A patch that mixes aliphatic and aromatic side chains with charged ones poses a chemical problem: a binder has to cover the greasy surface without stranding a charge away from water. Here that patch belongs to an RNA-binding protein from Burkholderiaceae, and the partner is a 65-residue helical minibinder. Every structure, and every judgment of a swap's effect on binding, is computed rather than measured.

Target sequence: MNLLVWNLPQRCAARDVRRFLKEELGGYASDIEVHGAGTADAYATVKLATDVPYIGEAIAQKLCHQRFHDEPLRARASASADASTRLH

Starting binder: SMVAEAEAERKVEALRKYVERSPGKGSKLASAILEYLQEKFRSGELTADEFIKYAARVERIMRAQ

Here is the predicted structure of the unmutated complex.
């Protein structure tokens, strides 16, 4: 189970995004990769460390109520971390 | 059974309240996950046994932080 996170501020470096997501997700995140940091198309993928059903959906819902540098995060659960799956 | 379902609801609700009172960011996330699982249990998408099992797993992950 993977989490796709987007609407990242262009001013944030990849390490800032990883730090934020690691702090927010804790032990539920086993790997965090940030793609295209500093661009309008920046996004992150998070591998979720457990097989609890609905956990990706629950986490995505929680994150969508978060602000990161005054911007609302967007998040979605995905069965794949493949970047070609994209946000649509 | 309605008795088993009511007991599962009570067990997980007590766990959720315990998790909410725990310090740290991990407790807020765990509480949100438990609330989502409770909604799935109430809708019939989880059995009572599944609900208790997965709720305990969420708490275990929170405590391992």
């Amino acid at each position: 189970m993977n989490l796709l996170v987007w609407n990242l501020p262009q001013r944030c470096a990849a390490r800032d995004v990883r730090r934020f997501l690691k702090e927010e997700l804790g032990g539920y995140a086993s790997d965090i990769e940030v793609h295209g940091a500093g661009t309008a198309d920046a996004y992150a993928t998070v591998k979720l460390a457990t097989d609890v059903p609905y956990i990706g959906e629950a986490i995505a819902q929680k994150l969508c109520h978060q602000r990161f540098h005054d911007e609302p995060l967007r998040a979605r659960a995905s069965a794949s971390a493949d970047a070609s799956t994209r946000l649509h | 059974s309605m008795v088993a379902e009511a007991e599962a609801e009570r067990k997980v609700e007590a766990l959720r309240k315990y998790v909410e009172r725990s310090p740290g960011k991990g407790s807020k996330l765990a509480s949100a996950i438990l609330e989502y699982l409770q909604e799935k249990f109430r809708s019939g998408e989880l059995t009572a046994d599944e609900f208790i099992k997965y709720a305990a797993r969420v708490e275990r992950i929170m405590r391992a932080q």

Each round modifies the reference, meaning the best design so far. Residues are the binder's unless assigned to the target.

## Round 1

The Lys28Glu variant is predicted to bind less avidly than the starting reference. Lys28, on helix 2, only grazes target Lys62; the glutamate finds no lasting partner, and the binder docks differently. Repulsion from the target's acidic residues may contribute.

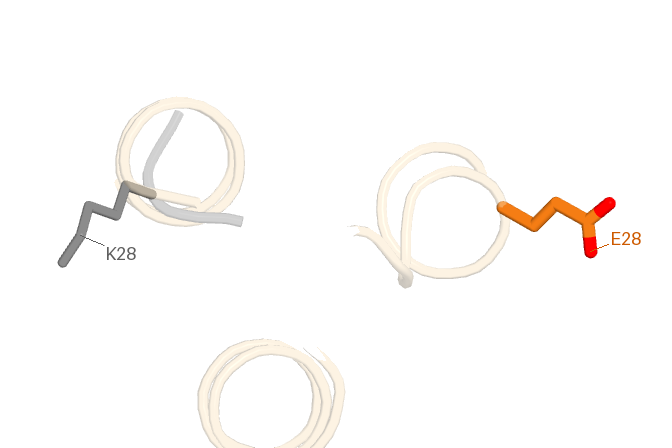
Lys28Glu, with the old binder laid onto the new pose and no target residue near enough to draw; close-ups show old side chains gray, new ones orange and target residues blue. Only one of the repeated predictions is pictured each time, with dashes for its possible hydrogen bonds; only those that persist from model to model count as bonds in the text.

## Round 2

Introducing Ala32Glu + Glu45Asp sharply lowers predicted affinity. Ala32 rests against target Lys62, and loop residue Glu45 skims target Tyr54, but the variant has no reliable placement. Crowding at position 32 is plausible, although neither swap is isolated.

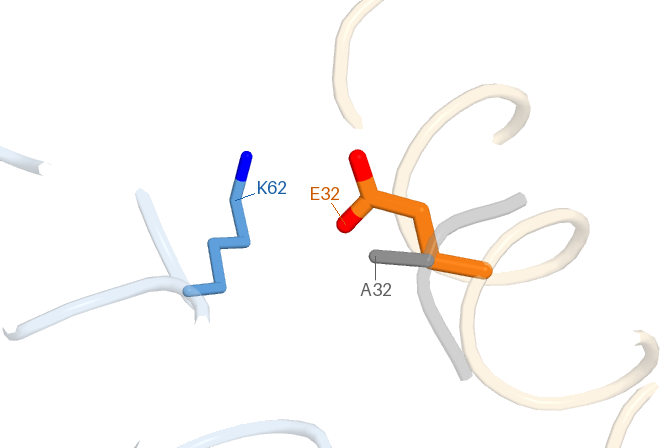
Ala32Glu beside target Lys62.

## Round 3

The binder with Lys28Arg + Tyr36Ile is expected to bind more avidly, and becomes the reference. Arg28 gains a salt bridge to target Glu24, which Lys25 relinquishes, and a hydrogen bond to target Gln66. Further along helix 2, Ile36 covers target Tyr54, Glu57, Ala58 and Gln61, as tyrosine does. Gly26 adds a backbone hydrogen bond with target Glu23. The new polar links may explain the gain, but the swaps cannot be credited separately.

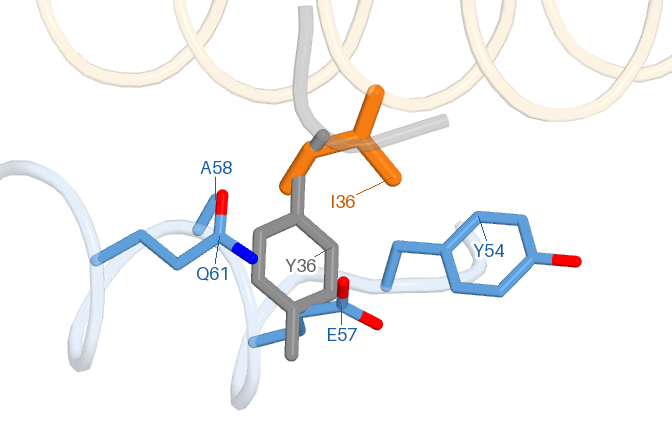
Tyr36Ile against target Tyr54, Glu57, Ala58 and Gln61.

## Round 4

The Leu29Ala + Ser43Glu variant is predicted to bind far less avidly. Leu29, on helix 2, nestles among target Leu25, Tyr28, Ala58 and Leu63; alanine holds none of them, and the pose changes. Position 43 has no stable contact either way. Lost hydrophobic packing may be costly in this particular background.

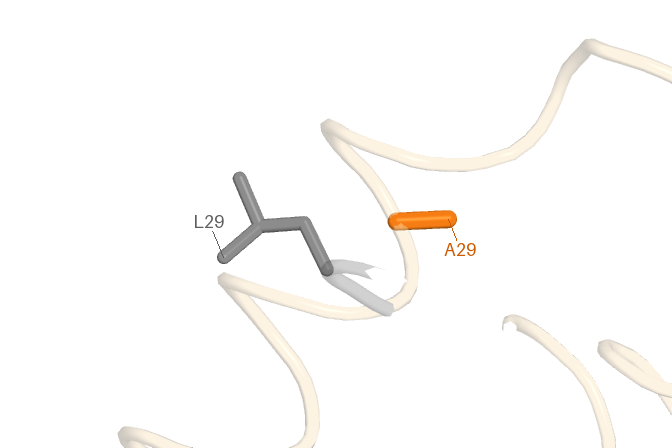
Leu29Ala, with the old binder laid onto the new pose and no target residue within drawing range.

## Round 5

Introducing Glu5Arg + Tyr18Lys + Leu29Ala + Ile36Tyr raises predicted affinity, and all four swaps enter the reference. This time Ala29 stays against target Leu25 and Tyr28. Restored Tyr36 keeps the isoleucine's partners, while helix 1 positions 5 and 18 remain off the interface. Ile33, Leu46 and Val58 gain packing with target Ile59, Tyr54 and Val52 respectively, though some contacts lapse, including Arg28's bond to target Gln66. The effect of Ala29 apparently depends on its companions.

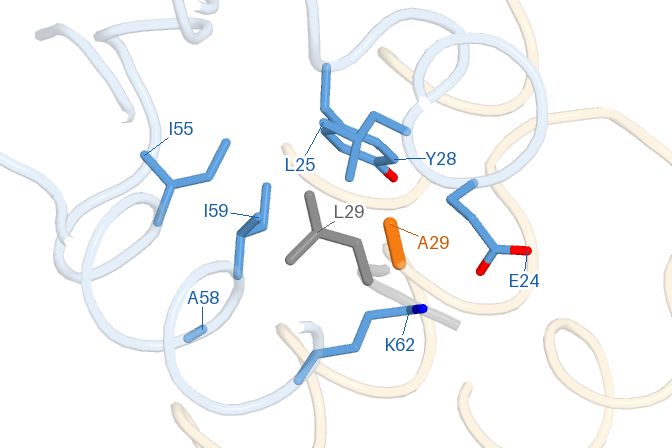
Leu29Ala among target residues including Leu25, Tyr28 and Ala58.

## Round 6

The binder with Arg28Gln + Arg57Val + Val58Ile + Ile61Asp is expected to bind far less avidly. Gln28 lacks the salt bridge to target Glu24. On helix 3, positions 57 and 58 lose their hydrogen bonds with target Asp51 and Tyr28. Asp61 exchanges packing against target Gly27 and Tyr28 for a hydrogen bond to target Thr50. A carboxylate probably suits that surface poorly, though the losses are entangled.

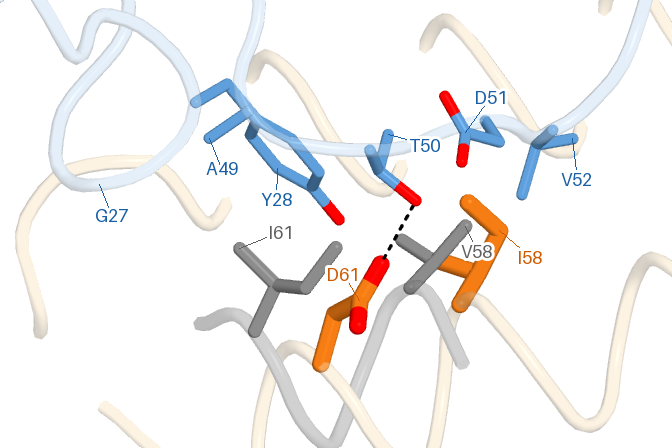
Ile61Asp and Val58Ile near target Gly27, Tyr28, Thr50 and Val52.

## Round 7

The Ile33Arg + Tyr36Phe + Tyr54Phe + Ile61Val variant is predicted to bind far less avidly. No convincing complex emerges. In the reference, Ile33 of helix 2 sits among target Tyr28, Ile55, Ala58 and Ile59. Burying a long, charged side chain there is the likeliest cause, since the other swaps are conservative, but it is not tested alone.

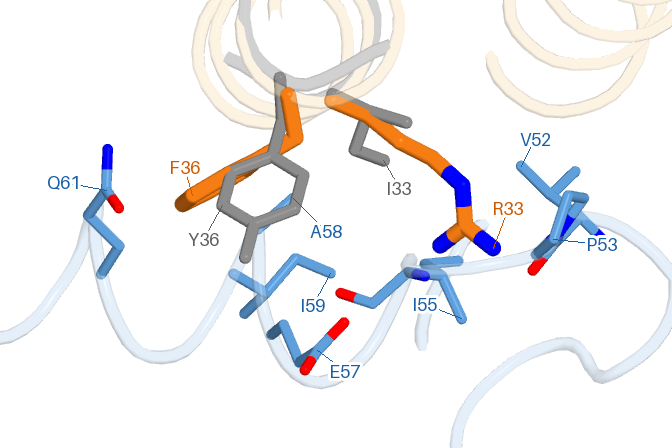
Ile33Arg and Tyr36Phe, laid onto the earlier pose, near target Ile55, Ala58, Ile59 and Gln61.

## Round 8

Introducing Arg28Lys + Ala29Leu + Arg57Glu + Met62Gln greatly lowers computed affinity. The binder shifts, and none of these positions holds a lasting contact. Gone are Arg28's bridge to target Glu24, Ala29's packing against target Leu25 and Tyr28, and Arg57's bond to target Asp51. The contacts do not reveal which swap drives the move.

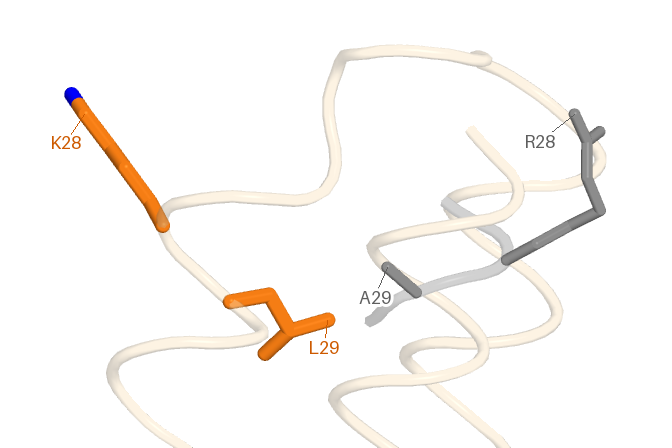
Ala29Leu and Arg28Lys, with the old binder laid onto the new pose and no target residue close enough to show.

## Round 9

The binder with Arg57Glu is expected to bind about as avidly as the reference, which keeps Arg57. The hydrogen bond to the backbone of target Asp51 disappears, as does Arg60's salt bridge to that residue. Meanwhile Glu57, Leu37 and binder Tyr54 settle against target Val52, so added packing may offset the polar losses.

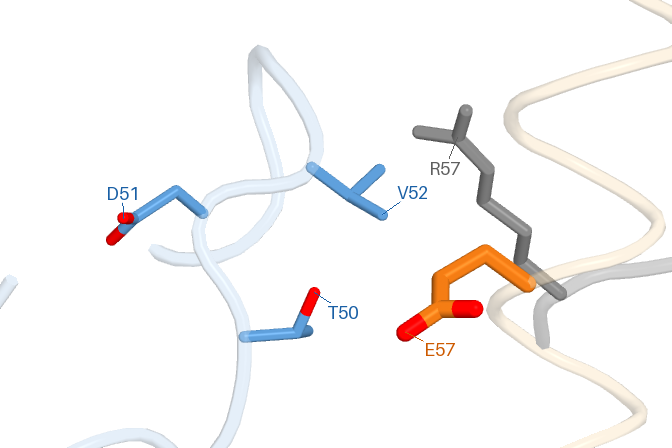
Arg57Glu beside target Thr50, Asp51 and Val52.

## Round 10

The Glu35Leu variant is predicted to bind more avidly, and becomes the reference. Neither side chain at this helix 2 position steadily touches the target; the visible gain is Met62 closing onto target Tyr28. Leucine might stabilize the helix, but the contacts offer no direct explanation.

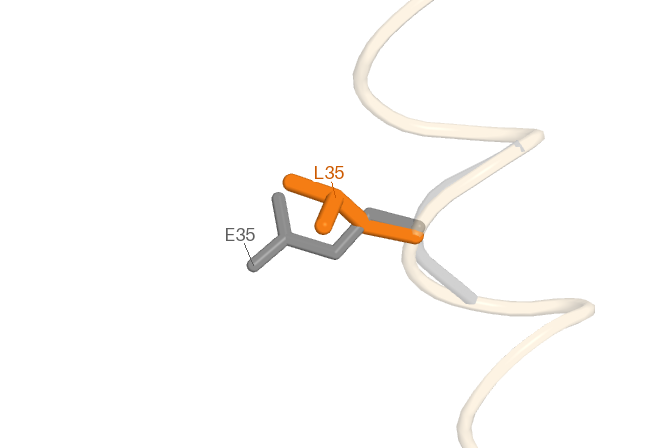
Glu35Leu, with no target residue near enough to draw.

## Round 11

Introducing Arg28Lys roughly preserves predicted affinity, and Arg28 stays. Lysine gives up the bridge to target Glu24 and merely brushes target Lys62, while Gln65 loses its bond to the backbone of target Gly27. The bridge seems dispensable here, perhaps because arginine also lies near the positive charge of target Lys62.

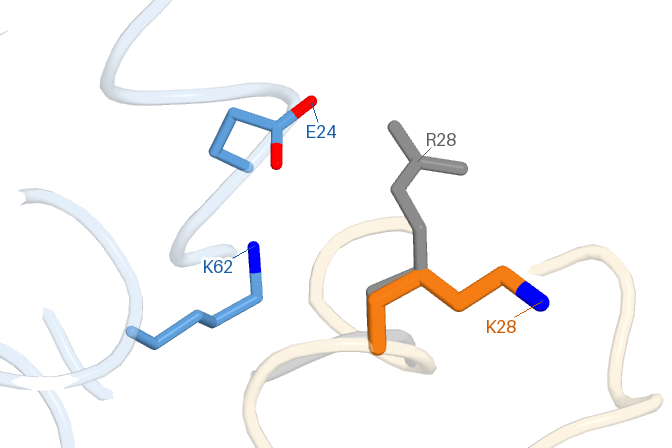
Arg28Lys with target Glu24 and Lys62.

## Round 12

The binder with Tyr36Leu is expected to bind less avidly. Leucine retains target Glu57 and Ala58 but misses target Tyr54 and Gln61, and a new salt bridge from Lys40 to target Glu57 apparently cannot compensate. Isoleucine spans the whole patch in round 3, so coverage may matter more than aromaticity.

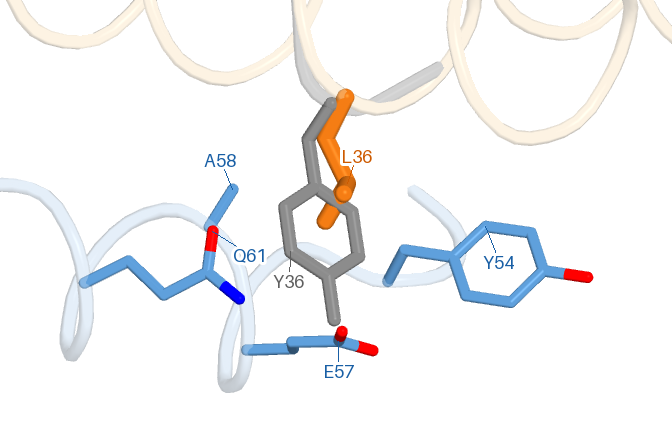
Tyr36Leu with target Tyr54, Glu57, Ala58 and Gln61.

## Round 13

The Ile33Thr + Glu45Val + Tyr54Phe + Val58Leu variant is predicted to bind less avidly. Smaller, more polar Thr33 keeps target Ile55 and Ala58 but loses target Tyr28 and Ile59. The other swapped positions retain their partners, which implicates position 33 without proving it responsible.

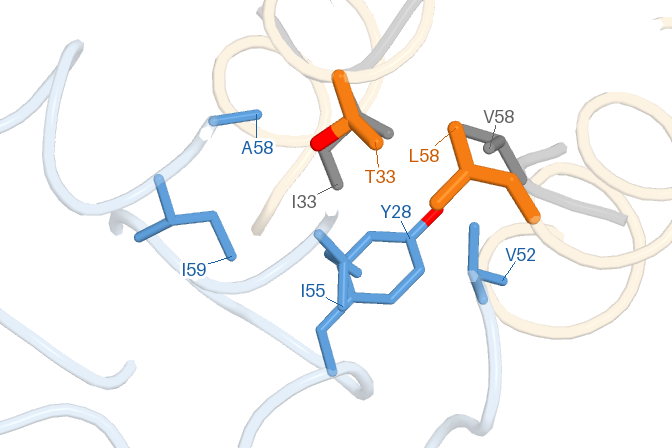
Ile33Thr and Val58Leu among target Tyr28, Val52, Ile55, Ala58 and Ile59.

## Round 14

Introducing Ser43Glu leaves modelled affinity about the same, and the swap is not kept. Neither residue at this end of helix 2 engages the target, although Leu46 slips off target Tyr54. This tolerance suggests that Glu43 alone does not explain round 4.

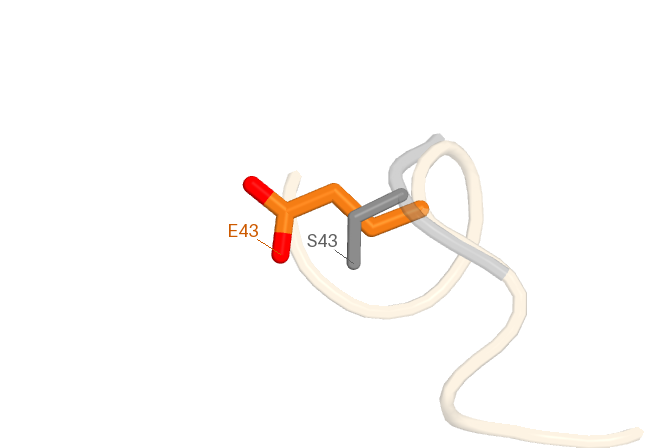
Ser43Glu, with no target residue within drawing range.

## Round 15

The binder with Lys25Glu + Leu37Val + Glu45Arg + Ile61Lys is expected to bind less avidly. Loop residue Glu25 keeps target Glu23 and adds target Lys22, while positions 37 and 45 have little contact to lose. Lys61 keeps target Tyr28 but trades target Gly27 for Ala49 and Val52. Val58 stops packing against target Tyr28 and Val52, possibly displaced by the lysine.

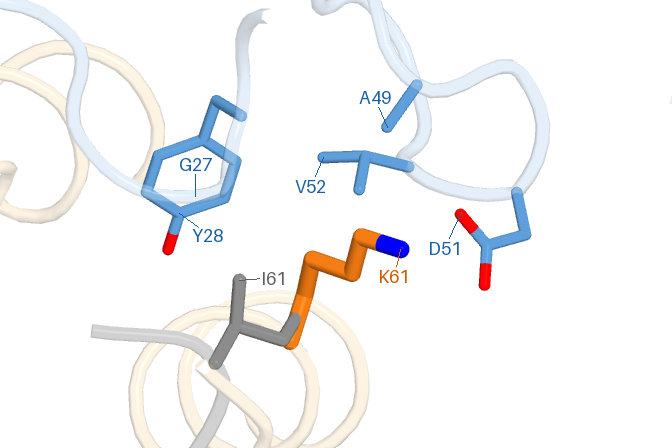
Ile61Lys near target Gly27, Tyr28, Ala49, Asp51 and Val52.

## Round 16

The Ala6Glu + Arg28Lys + Ala29Leu + Ala56Arg variant is predicted to bind far less avidly. Positions 6 and 56 stay off the interface, and Lys28 lacks the bridge to target Glu24. Leu29 meets target Leu25, Tyr28 and Lys62 just as alanine does, yet Gly26 loses its backbone bond with target Glu23, and target Tyr28 loses Ala30's packing and Val58's hydrogen bond. In this background, the bulkier leucine may wedge the surfaces apart.

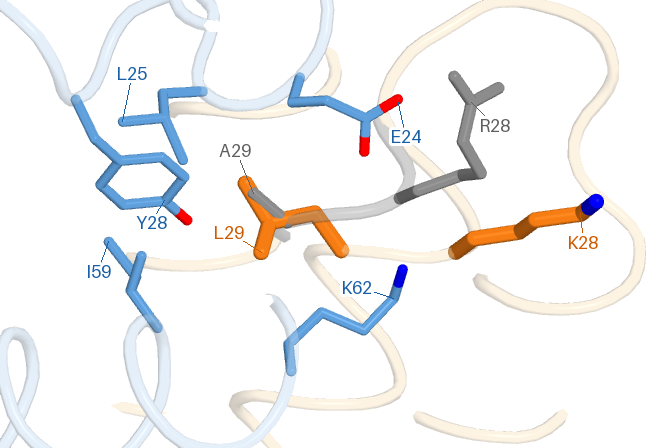
Ala29Leu and Arg28Lys near target Glu24, Leu25, Tyr28, Ile59 and Lys62.

## What the predictions favor

The best design is the round 10 reference, carrying Glu5Arg + Tyr18Lys + Lys28Arg + Leu29Ala + Glu35Leu. It is predicted to bind far better than the start, through a confidently modelled interface.

Final binder: SMVARAEAERKVEALRKKVERSPGKGSRAASAILLYLQEKFRSGELTADEFIKYAARVERIMRAQ

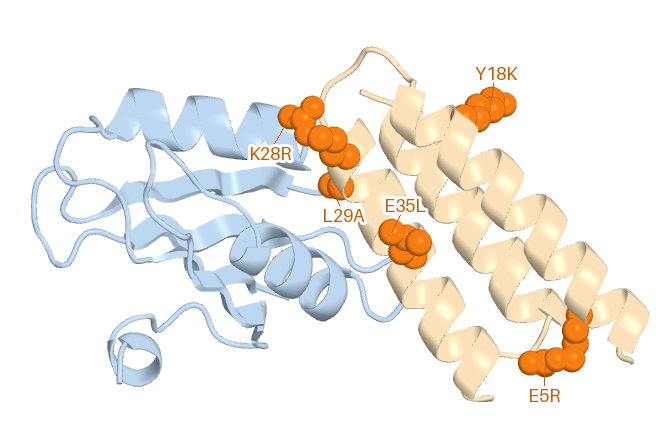
The final complex, with the target pale blue, the binder pale orange and side chains that differ from the start as orange spheres.

The predictions favor a nonpolar face built from helices 2 and 3. Ile33 fills the hollow among target Tyr28, Ile55, Ala58 and Ile59, while position 36 needs a side chain, such as tyrosine, that reaches both target Tyr54 and Gln61. Hydrophobic Val58, Ile61 and Met62 gather around target Tyr28, and backbone hydrogen bonds involving Gly26 and Val58 accompany this close fit. Small residues appear to suit position 32 and, in the final background, position 29. Leucine is favored over glutamate at 35 despite making no steady contact.

The rim is more forgiving: Lys28, Glu43 and Glu57 are each tolerated singly, though not necessarily alongside other swaps. The predictions argue against glutamate at 28 and leucine at 36 and, on evidence from combined swaps only, against charge at 32, 33 or 61 and a small polar residue at 33.